# Shaping a nanobody against an ABM domain protein

The target was an ABM domain-containing protein from Burkholderiales. Its binding site was a largely helical surface bordered by loops and strand residues.

Target sequence: MITFVRRVRMRNGHFDEALRLLRQRVDYLWDQHGLKLELKIRFGGPVGEVALVSHHRDAAELEHLRQKLMFDAGSNQLLRALSEVTLAGETRDEIWMD

Starting nanobody, numbered sequentially rather than by an antibody scheme: QVQLQESGGGLVQAGDSLRLSCAASGRTSRIQAAGWFRQAPGKEREFVAGILWRDPRTHYADFVKGRFTISRDNVKNTVYLQMNSLKPEDTAVYYCAAIVLLDDTDLDLYYFYWGQGTQVTVSS

Modelled complex:
Amino acid sequence: MITFVRRVRMRNGHFDEALRLLRQRVDYLWDQHGLKLELKIRFGGPVGEVALVSHHRDAAELEHLRQKLMFDAGSNQLLRALSEVTLAGETRDEIWMD
Amino acid sequence: QVQLQESGGGLVQAGDSLRLSCAASGRTSRIQAAGWFRQAPGKEREFVAGILWRDPRTHYADFVKGRFTISRDNVKNTVYLQMNSLKPEDTAVYYCAAIVLLDDTDLDLYYFYWGQGTQVTVSS
């Protein structure tokens, strides 16, 4: 079992739009791919930091999903909108094992 | 700056086969993947099949698995969709897409180049 965490910084002045788009992406990935992506807002850290958390059986399952999302134009449109309201260079990905 | 040209569409009978081709030209060195999508009248464009450019792993929509096969010719920069056991429900305009990573966002954001489309019509 592995846990994937993507930490993202929302752009100052755009938190409401960024959160709206992030929730829209959470719903989209559940509806289209059955992926449960959890949105968490960091308490006690940098203002505007959020985490997107998902759980997978192993690294191969995560990689298979990443490849499927590559071909999902709707998912990509949501990411394009998010890129306008998040800070480039501030995204951090983590993979944790049991 | 990738140009895509589809070919191989046409009118066929249910149960027939067709082979679609998609030739890529221009700045093809940055292509990460290519795929086929389709759009029937009054419906949204939907994914059919995809193939990674460097590691030829394939992905298929649930409705076409087992009937269609995507493949690639490295020398010709061409992607194929072999379509067997065609059904009237497969009638659509089929679009080729080339997928390039936009790595300046850190979000795994991809840019899609689209072809003009080729019509596939399956009569009963």
């Amino acid at each position: 079992m592995i846990t994937f965490v993507r930490r993202v910084r929302m752009r100052n002045g755009h938190f409401d739009e960024a959160l709206r788009l992030l929730r829209q992406r959470v719903d989209y990935l559940w509806d289209q791919h059955g992926l449960k992506l959890e949105l968490k807002i960091r308490f006690g850290g940098p203002v505007g930091e959020v985490a997107l958390v998902s759980h997978h059986r192993d690294a191969a399952e995560l990689e298979h999903l990443r490849q499927k999302l590559m071909f999902d134009a709707g998912s990509n449109q949501l990411l394009r909108a998010l890129s306008e309201v998040t800070l480039a260079g501030e995204t951090r990905d983590e993979i944790w094992m049991d | 700056q990738v140009q895509l040209q589809e070919s191989g569409g046409g009118l066929v009978q249910a149960g027939d086969s067709l082979r679609l081709s998609c030739a890529a030209s221009g700045r093809t060195s940055r292509i990460q993947a290519a795929g086929w999508f389709r759009q029937a009248p009054g419906k949204e464009r939907e994914f059919v099949a995809g193939i990674l450019w460097r590691d030829p792993r394939t992905h298929y929509a649930d409705f076409v698995k087992g009937r269609f096969t995507i493949s690639r010719d490295n020398v010709k920069n061409t992607v194929y969709l072999q379509m067997n056991s065609l059904k009237p429900e497969d009638t659509a305009v089929y679009y080729c897409a080339a997928i390039v990573l936009l790595d300046d966002t850190d979000l795994d954001l991809y840019y899609f180049y689209w072809g003009q489309g080729t019509q596939v019509t399956v009569s009963s």

The nanobody's three binding loops (CDR1 to CDR3) and framework Phe47 gathered around target Phe71, and CDR3 reached onward to target Arg80 and Thr91. All structures and binding outcomes came from computational prediction, not experiment. Each round mutated the incumbent, the best binder so far.

## Round 1

Leucine 52 in CDR2, which lay against target Gln67, Met70 and Phe71, was changed to phenylalanine. What followed was a predicted impairment of binding, and the incumbent stayed. The ring touched the same residues, so the contacts did not explain the loss.

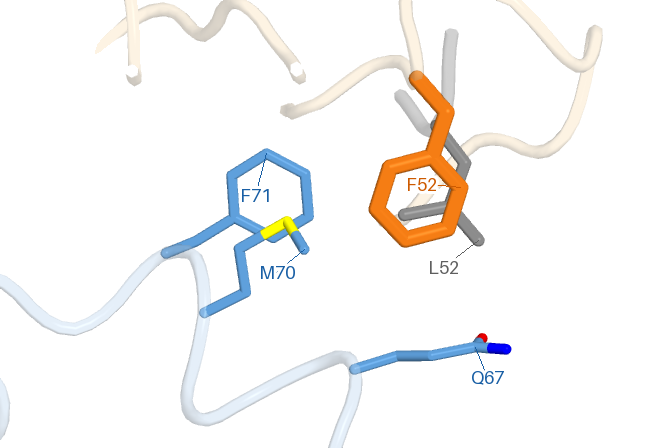
Leucine 52 to phenylalanine beside target Gln67, Met70 and Phe71, with the old side chain gray, the new orange and the target blue. These views use one predicted model apiece and draw its polar contacts as dashes; some don't hold up in repeat predictions, and the text doesn't count them.

## Round 2

Leucine 52 to glutamine put a polar group against that same patch. This lowered predicted affinity and was discarded. Glutamine only grazed the patch, binder His59 lost its hydrogen bond to target Gln67, and binder Ile99 left target Met70. Leucine's nonpolar packing probably supported these neighbors.

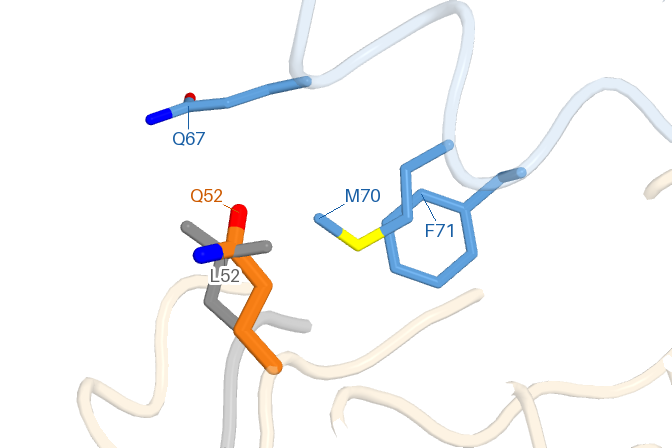
Leucine 52 to glutamine, with target Gln67, Met70 and Phe71.

## Round 3

Alanine 34 to serine (CDR1) came with arginine 57 to tyrosine (CDR2); the old residues brushed target Phe71 and Gln67, respectively. The prediction: likely a poorer binder than the incumbent, which remained.

Ser34 stayed marginal, while Tyr57 settled against target His64 and Gln67. Binder His59 lost its hold on target Gln67, perhaps outweighing the new packing.

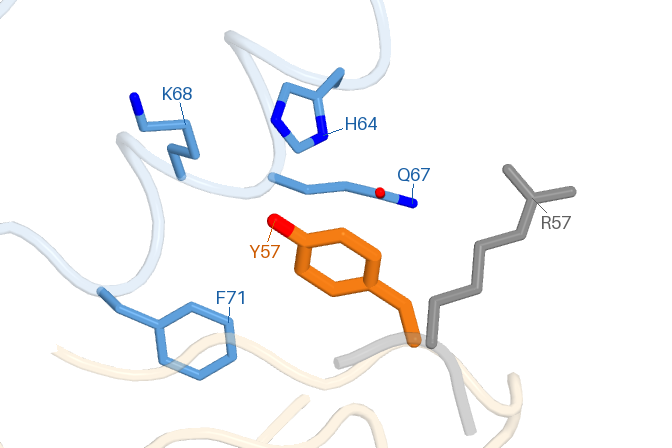
Arginine 57 to tyrosine, with target His64, Gln67, Lys68 and Phe71.

## Round 4

The mutations were alanine 33 to tyrosine, arginine 57 to phenylalanine and aspartate 106 to leucine. Ala33 (CDR1) had rested on target Phe71, Arg57 had skimmed target Gln67, and Asp106 (CDR3) had hydrogen-bonded to the target's Gly89 backbone. As a result of the changes, predicted affinity decreased sharply, and the set was dropped.

The binder could not be placed reliably. Crowding at position 33 or a lost hydrogen bond were possible causes.

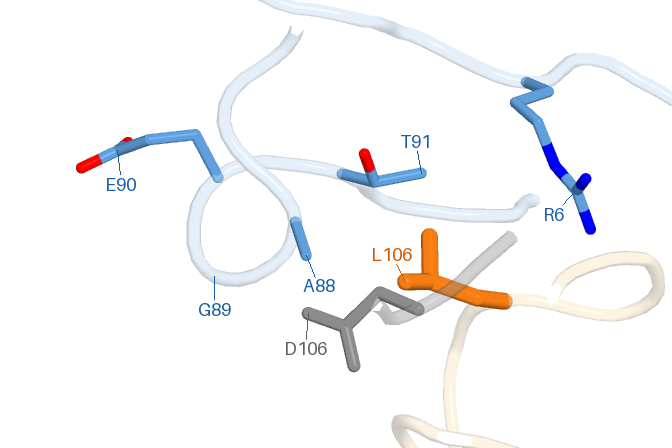
Aspartate 106 to leucine, with target Arg6 and Ala88 through Thr91.

## Round 5

Tyrosine 110 to serine removed a CDR3 ring that leaned on target Met70 and Asn76. It appeared to impair modelled binding, so tyrosine stayed. The backbone hydrogen bond to target Asn76 survived but the packing vanished, suggesting that the ring itself mattered.

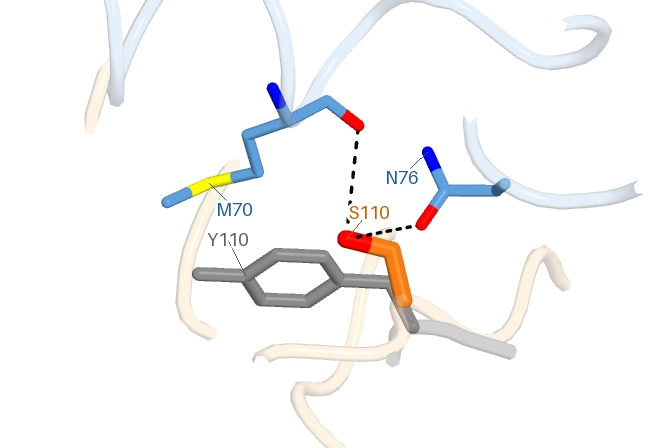
Tyrosine 110 to serine, with target Met70 and Asn76.

## Round 6

Leucine 52 to glutamate brought a charge to the contact with target Gln67, Met70 and Phe71. Following this, the complex showed impaired predicted binding, and leucine was retained. Glutamate made little contact, and binder His59 and Ile99 suffered the same losses as with glutamine. This largely nonpolar patch probably offered a carboxylate little compensation for shedding water.

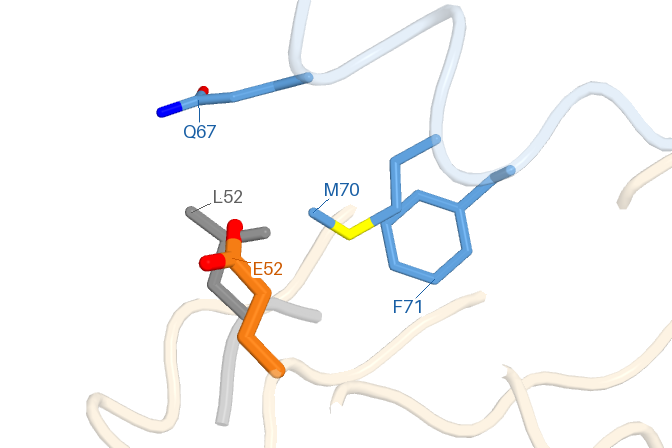
Leucine 52 to glutamate, with target Gln67, Met70 and Phe71.

## Round 7

Alanine 34, at the fringe of target Phe71, was changed to threonine. No net effect on binding was predicted, and the incumbent stood. Threonine remained peripheral. Binder Phe37 gained contact with target Phe71 while binder Leu52 lost target Met70, possibly an even trade.

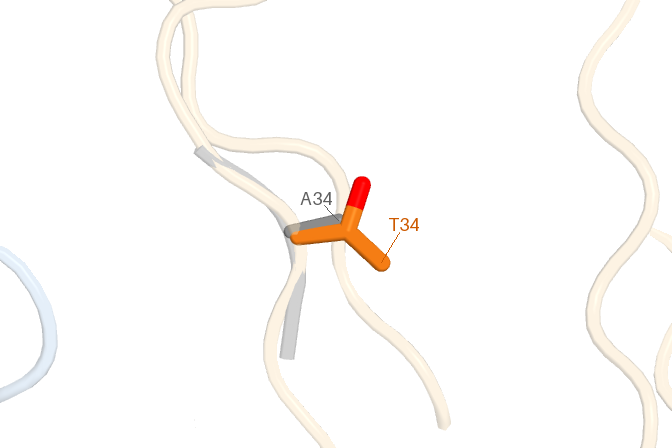
Alanine 34 to threonine, with no target residue near enough to draw.

## Round 8

Glutamine 32 to asparagine (CDR1) accompanied tyrosine 111 to aspartate (CDR3). Gln32 had no stable target contact, and Tyr111 only brushed target Arg80. The pair raised predicted affinity and entered the incumbent.

Asp111 formed a salt bridge with target Arg80, and binder Asp106 gained a hydrogen bond to the target's Glu90 backbone. Since Asn32 found no steady partner, charge pairing was a plausible explanation, although neither mutation was tested alone.

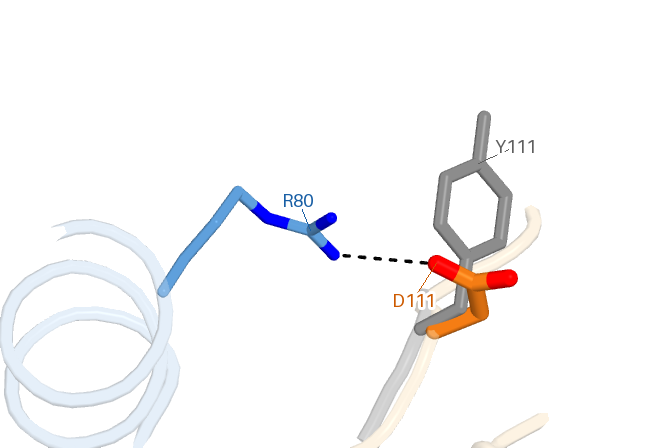
Tyrosine 111 to aspartate, with target Arg80.

## Round 9

Glycine 50 to asparagine (CDR2) came with aspartate 106 to tyrosine. Gly50 had grazed target Phe71, while Asp106 had hydrogen-bonded along the target's Gly89 to Thr91 loop. The prediction: likely weaker binding than the incumbent, so neither was kept.

Asn50 engaged target Gln67 and Phe71, and binder Phe37 and Arg57 gained contacts, but binder Leu52 and His59 lost target Phe71. Tyr106 gave up the loop bonds to lie on target Ser83. The new contacts apparently could not replace the old.

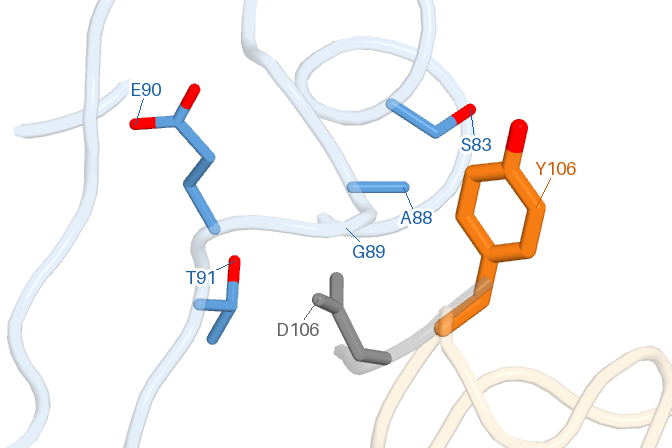
Aspartate 106 to tyrosine, with target Ser83 and Ala88 through Thr91.

## Round 10

Leucine 52 to methionine again altered the contact with target Gln67, Met70 and Phe71. Predicted affinity held, and the incumbent stayed. Methionine kept those partners. The position seemed to suit a medium-sized nonpolar chain better than an aromatic or polar one.

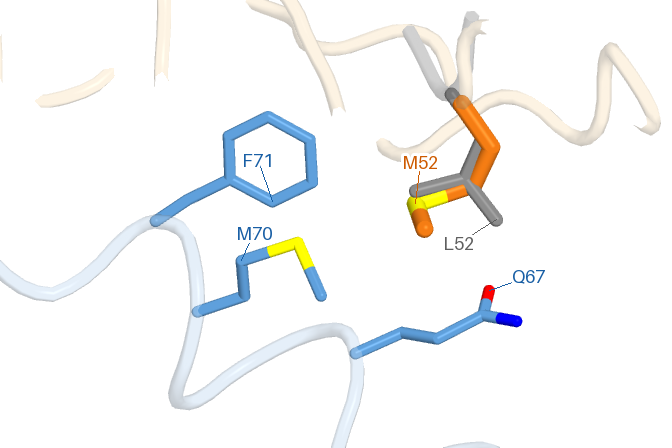
Leucine 52 to methionine, with target Gln67, Met70 and Phe71.

## Round 11

CDR3 received isoleucine 99 to valine, leucine 102 to isoleucine and leucine 109 to valine. Ile99 had touched target Met70 and Phe71, Leu102 had skimmed target Arg80, and Leu109 had covered target Asn76, Leu79 and Arg80. The set appeared to have no effect on modelled binding and was not adopted.

Val99 lost target Met70, Val109 lost target Asn76, and Ile102 remained marginal. The remaining packing presumably sufficed.

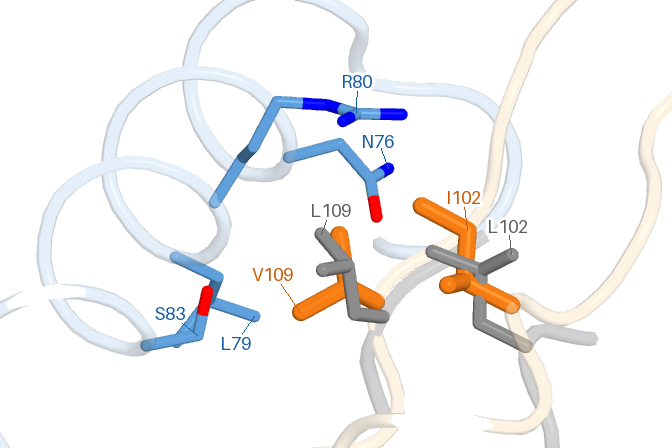
Leucine 109 to valine and leucine 102 to isoleucine, with target Asn76, Leu79, Arg80 and Ser83.

## Round 12

Isoleucine 51 to leucine was paired with leucine 52 to glycine in CDR2. Ile51 had scarcely reached target Phe71, whereas Leu52 sat on target Gln67, Met70 and Phe71. Afterward the complex showed impaired predicted binding, and both were discarded. Each new residue only grazed target Phe71, consistent with position 52 needing a side chain, though the pair was not separated.

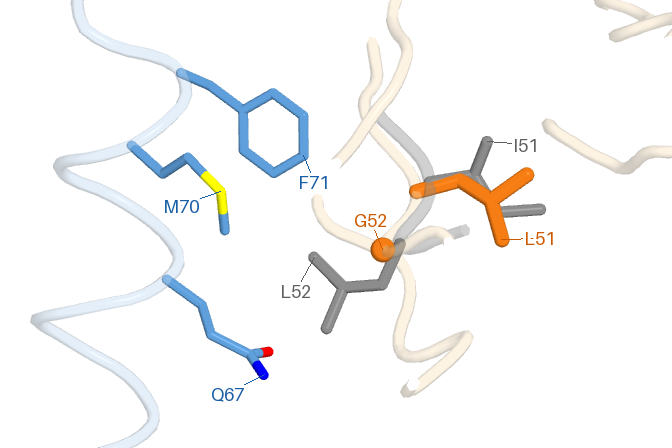
Leucine 52 to glycine and isoleucine 51 to leucine, with target Gln67, Met70 and Phe71.

## Round 13

The binder was changed by arginine 57 to isoleucine and isoleucine 99 to valine. Arg57 had brushed target Gln67, and Ile99 had rested on target Met70 and Phe71. No net change in predicted binding followed, leaving the incumbent in place.

Both new residues made only glancing contact, binder His59 left target Phe71, and binder Asp106 lost its bond to target Glu90. Why these losses were tolerated was unclear.

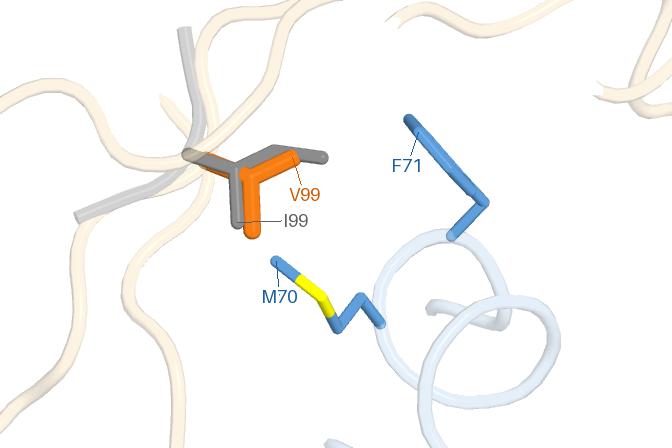
Isoleucine 99 to valine, with target Met70 and Phe71.

## Round 14

CDR3 received leucine 109 to phenylalanine, aspartate 111 to glutamate and phenylalanine 112 to arginine. Leu109 and Asp111 had both engaged target Arg80, while Phe112 lay across target Phe71, Ala73 and Asn76. The combination greatly lowered predicted affinity and was dropped.

Phe109 and Glu111 preserved their predecessors' contacts. Arg112 hydrogen-bonded to the target's Phe71 backbone but packed only against target Ala73. Lost aromatic packing was a plausible cause, though not an isolated one.

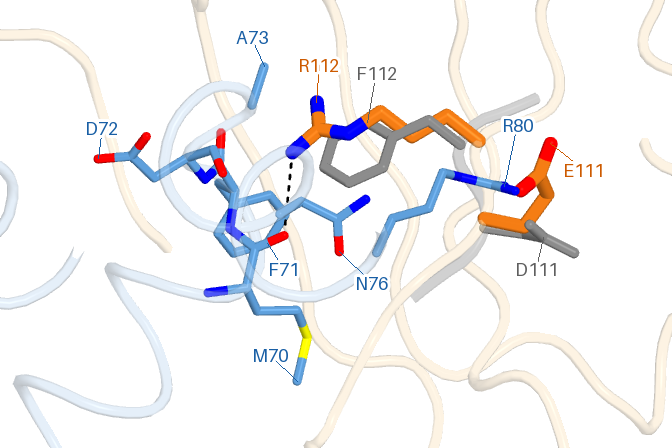
Phenylalanine 112 to arginine and aspartate 111 to glutamate, with target Phe71, Ala73, Asn76 and Arg80.

## Round 15

Leucine 102 to alanine shortened a CDR3 side chain that hardly reached target Arg80. The prediction: likely a better binder than the incumbent, which it replaced. Alanine was equally peripheral, but binder Asp104 gained a salt bridge to target Arg80. Removing bulk may have let the loop bring these charges together.

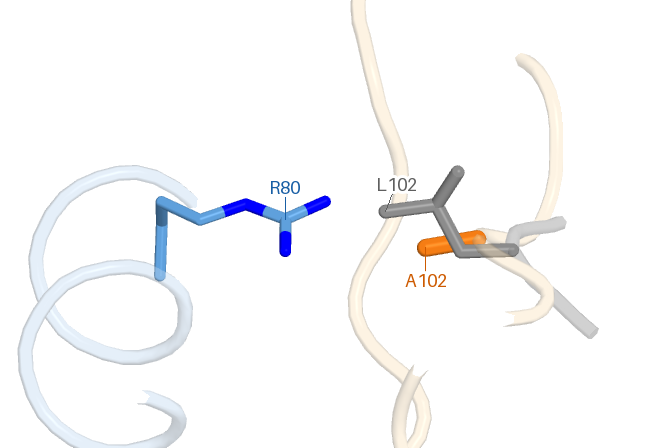
Leucine 102 to alanine, with target Arg80.

## Round 16

The mutations were glycine 50 to arginine, threonine 105 to aspartate and phenylalanine 112 to tyrosine. Gly50 had skimmed target Phe71, Thr105 (CDR3) had brushed target Ser83, and Phe112 had covered target Phe71, Ala73 and Asn76. As a result of the changes, predicted affinity decreased steeply, and none was kept.

No dependable arrangement of the complex emerged. Crowding around target Phe71 was conceivable, but no single mutation could be blamed.

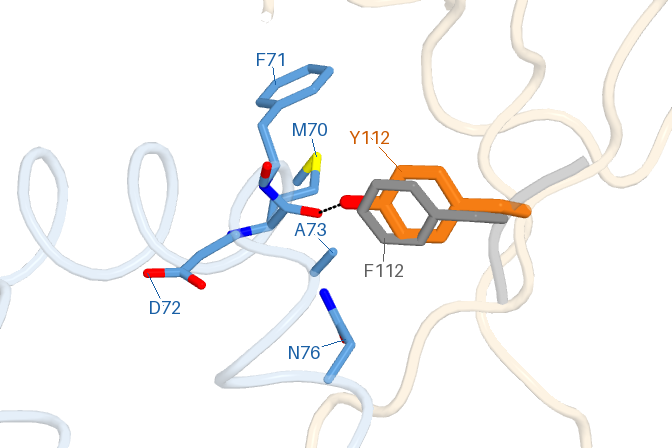
Phenylalanine 112 to tyrosine, with target Met70 through Ala73 and Asn76.

## Round 17

Alanine 34 to valine joined aspartate 108 to glycine and leucine 109 to valine. Ala34 had grazed target Phe71, and Leu109 had touched target Asn76, Leu79 and Arg80. Asp108 (CDR3) had formed a salt bridge with target Arg6 while sitting near target Asp93, a like charge. The set appeared to improve modelled binding and was carried forward.

Val34 stayed peripheral, Gly108 lost the salt bridge, and Val109 kept target Leu79 and Arg80. Binder Thr105 and Leu107 gained packing on target Ser83 and Thr91, respectively. Relieved repulsion or a more pliable loop might have helped, but the credit belonged to the set.

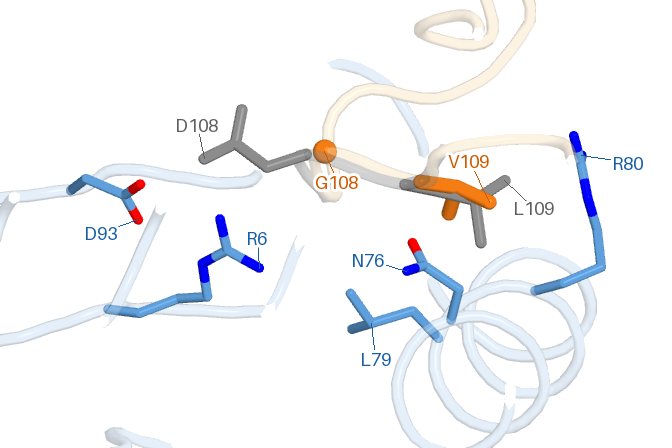
Leucine 109 to valine and aspartate 108 to glycine, with target Arg6, Asn76, Leu79, Arg80 and Asp93.

## What the predictions favored

The best design emerged from round 17 and also carried the mutations of rounds 8 and 15. It was predicted to bind far better than the start, with a confidently modelled interface.

Final sequence: QVQLQESGGGLVQAGDSLRLSCAASGRTSRINAVGWFRQAPGKEREFVAGILWRDPRTHYADFVKGRFTISRDNVKNTVYLQMNSLKPEDTAVYYCAAIVLADDTDLGVYDFYWGQGTQVTVSS

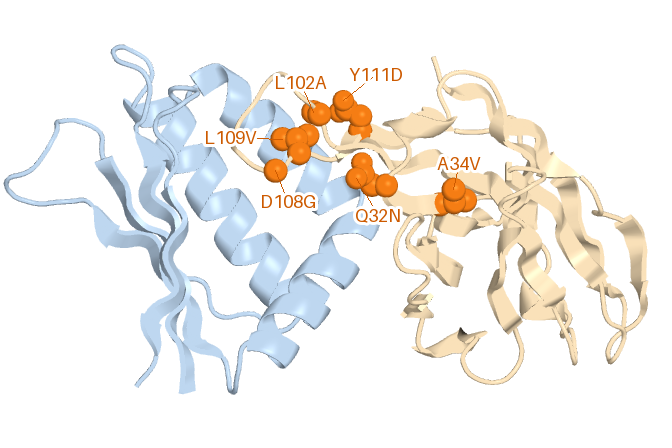
The final complex, with the target pale blue, the binder pale orange and the mutated side chains as orange spheres.

The predictions favored a largely nonpolar enclosure for target Phe71, built from binder Ala33, Phe47, Leu52, His59, Ile99 and Phe112, with His59 also hydrogen-bonding to target Gln67. Position 52 did best with leucine or methionine, and position 110 with its tyrosine ring against target Met70.

Along CDR3, they favored aspartates at 104 and 111 facing target Arg80, and at 106 bonding to the target's Gly89 to Thr91 backbone. Aliphatic residues at 107 and 109 covered the target helix, and a small residue suited 102.

They disfavored polar, charged or aromatic replacements at 52 and loss of the ring at 110. Combinations that enlarged binder Ala33 or Gly50, or replaced Asp106 or Phe112, also fared poorly, although those mutations were never tested alone.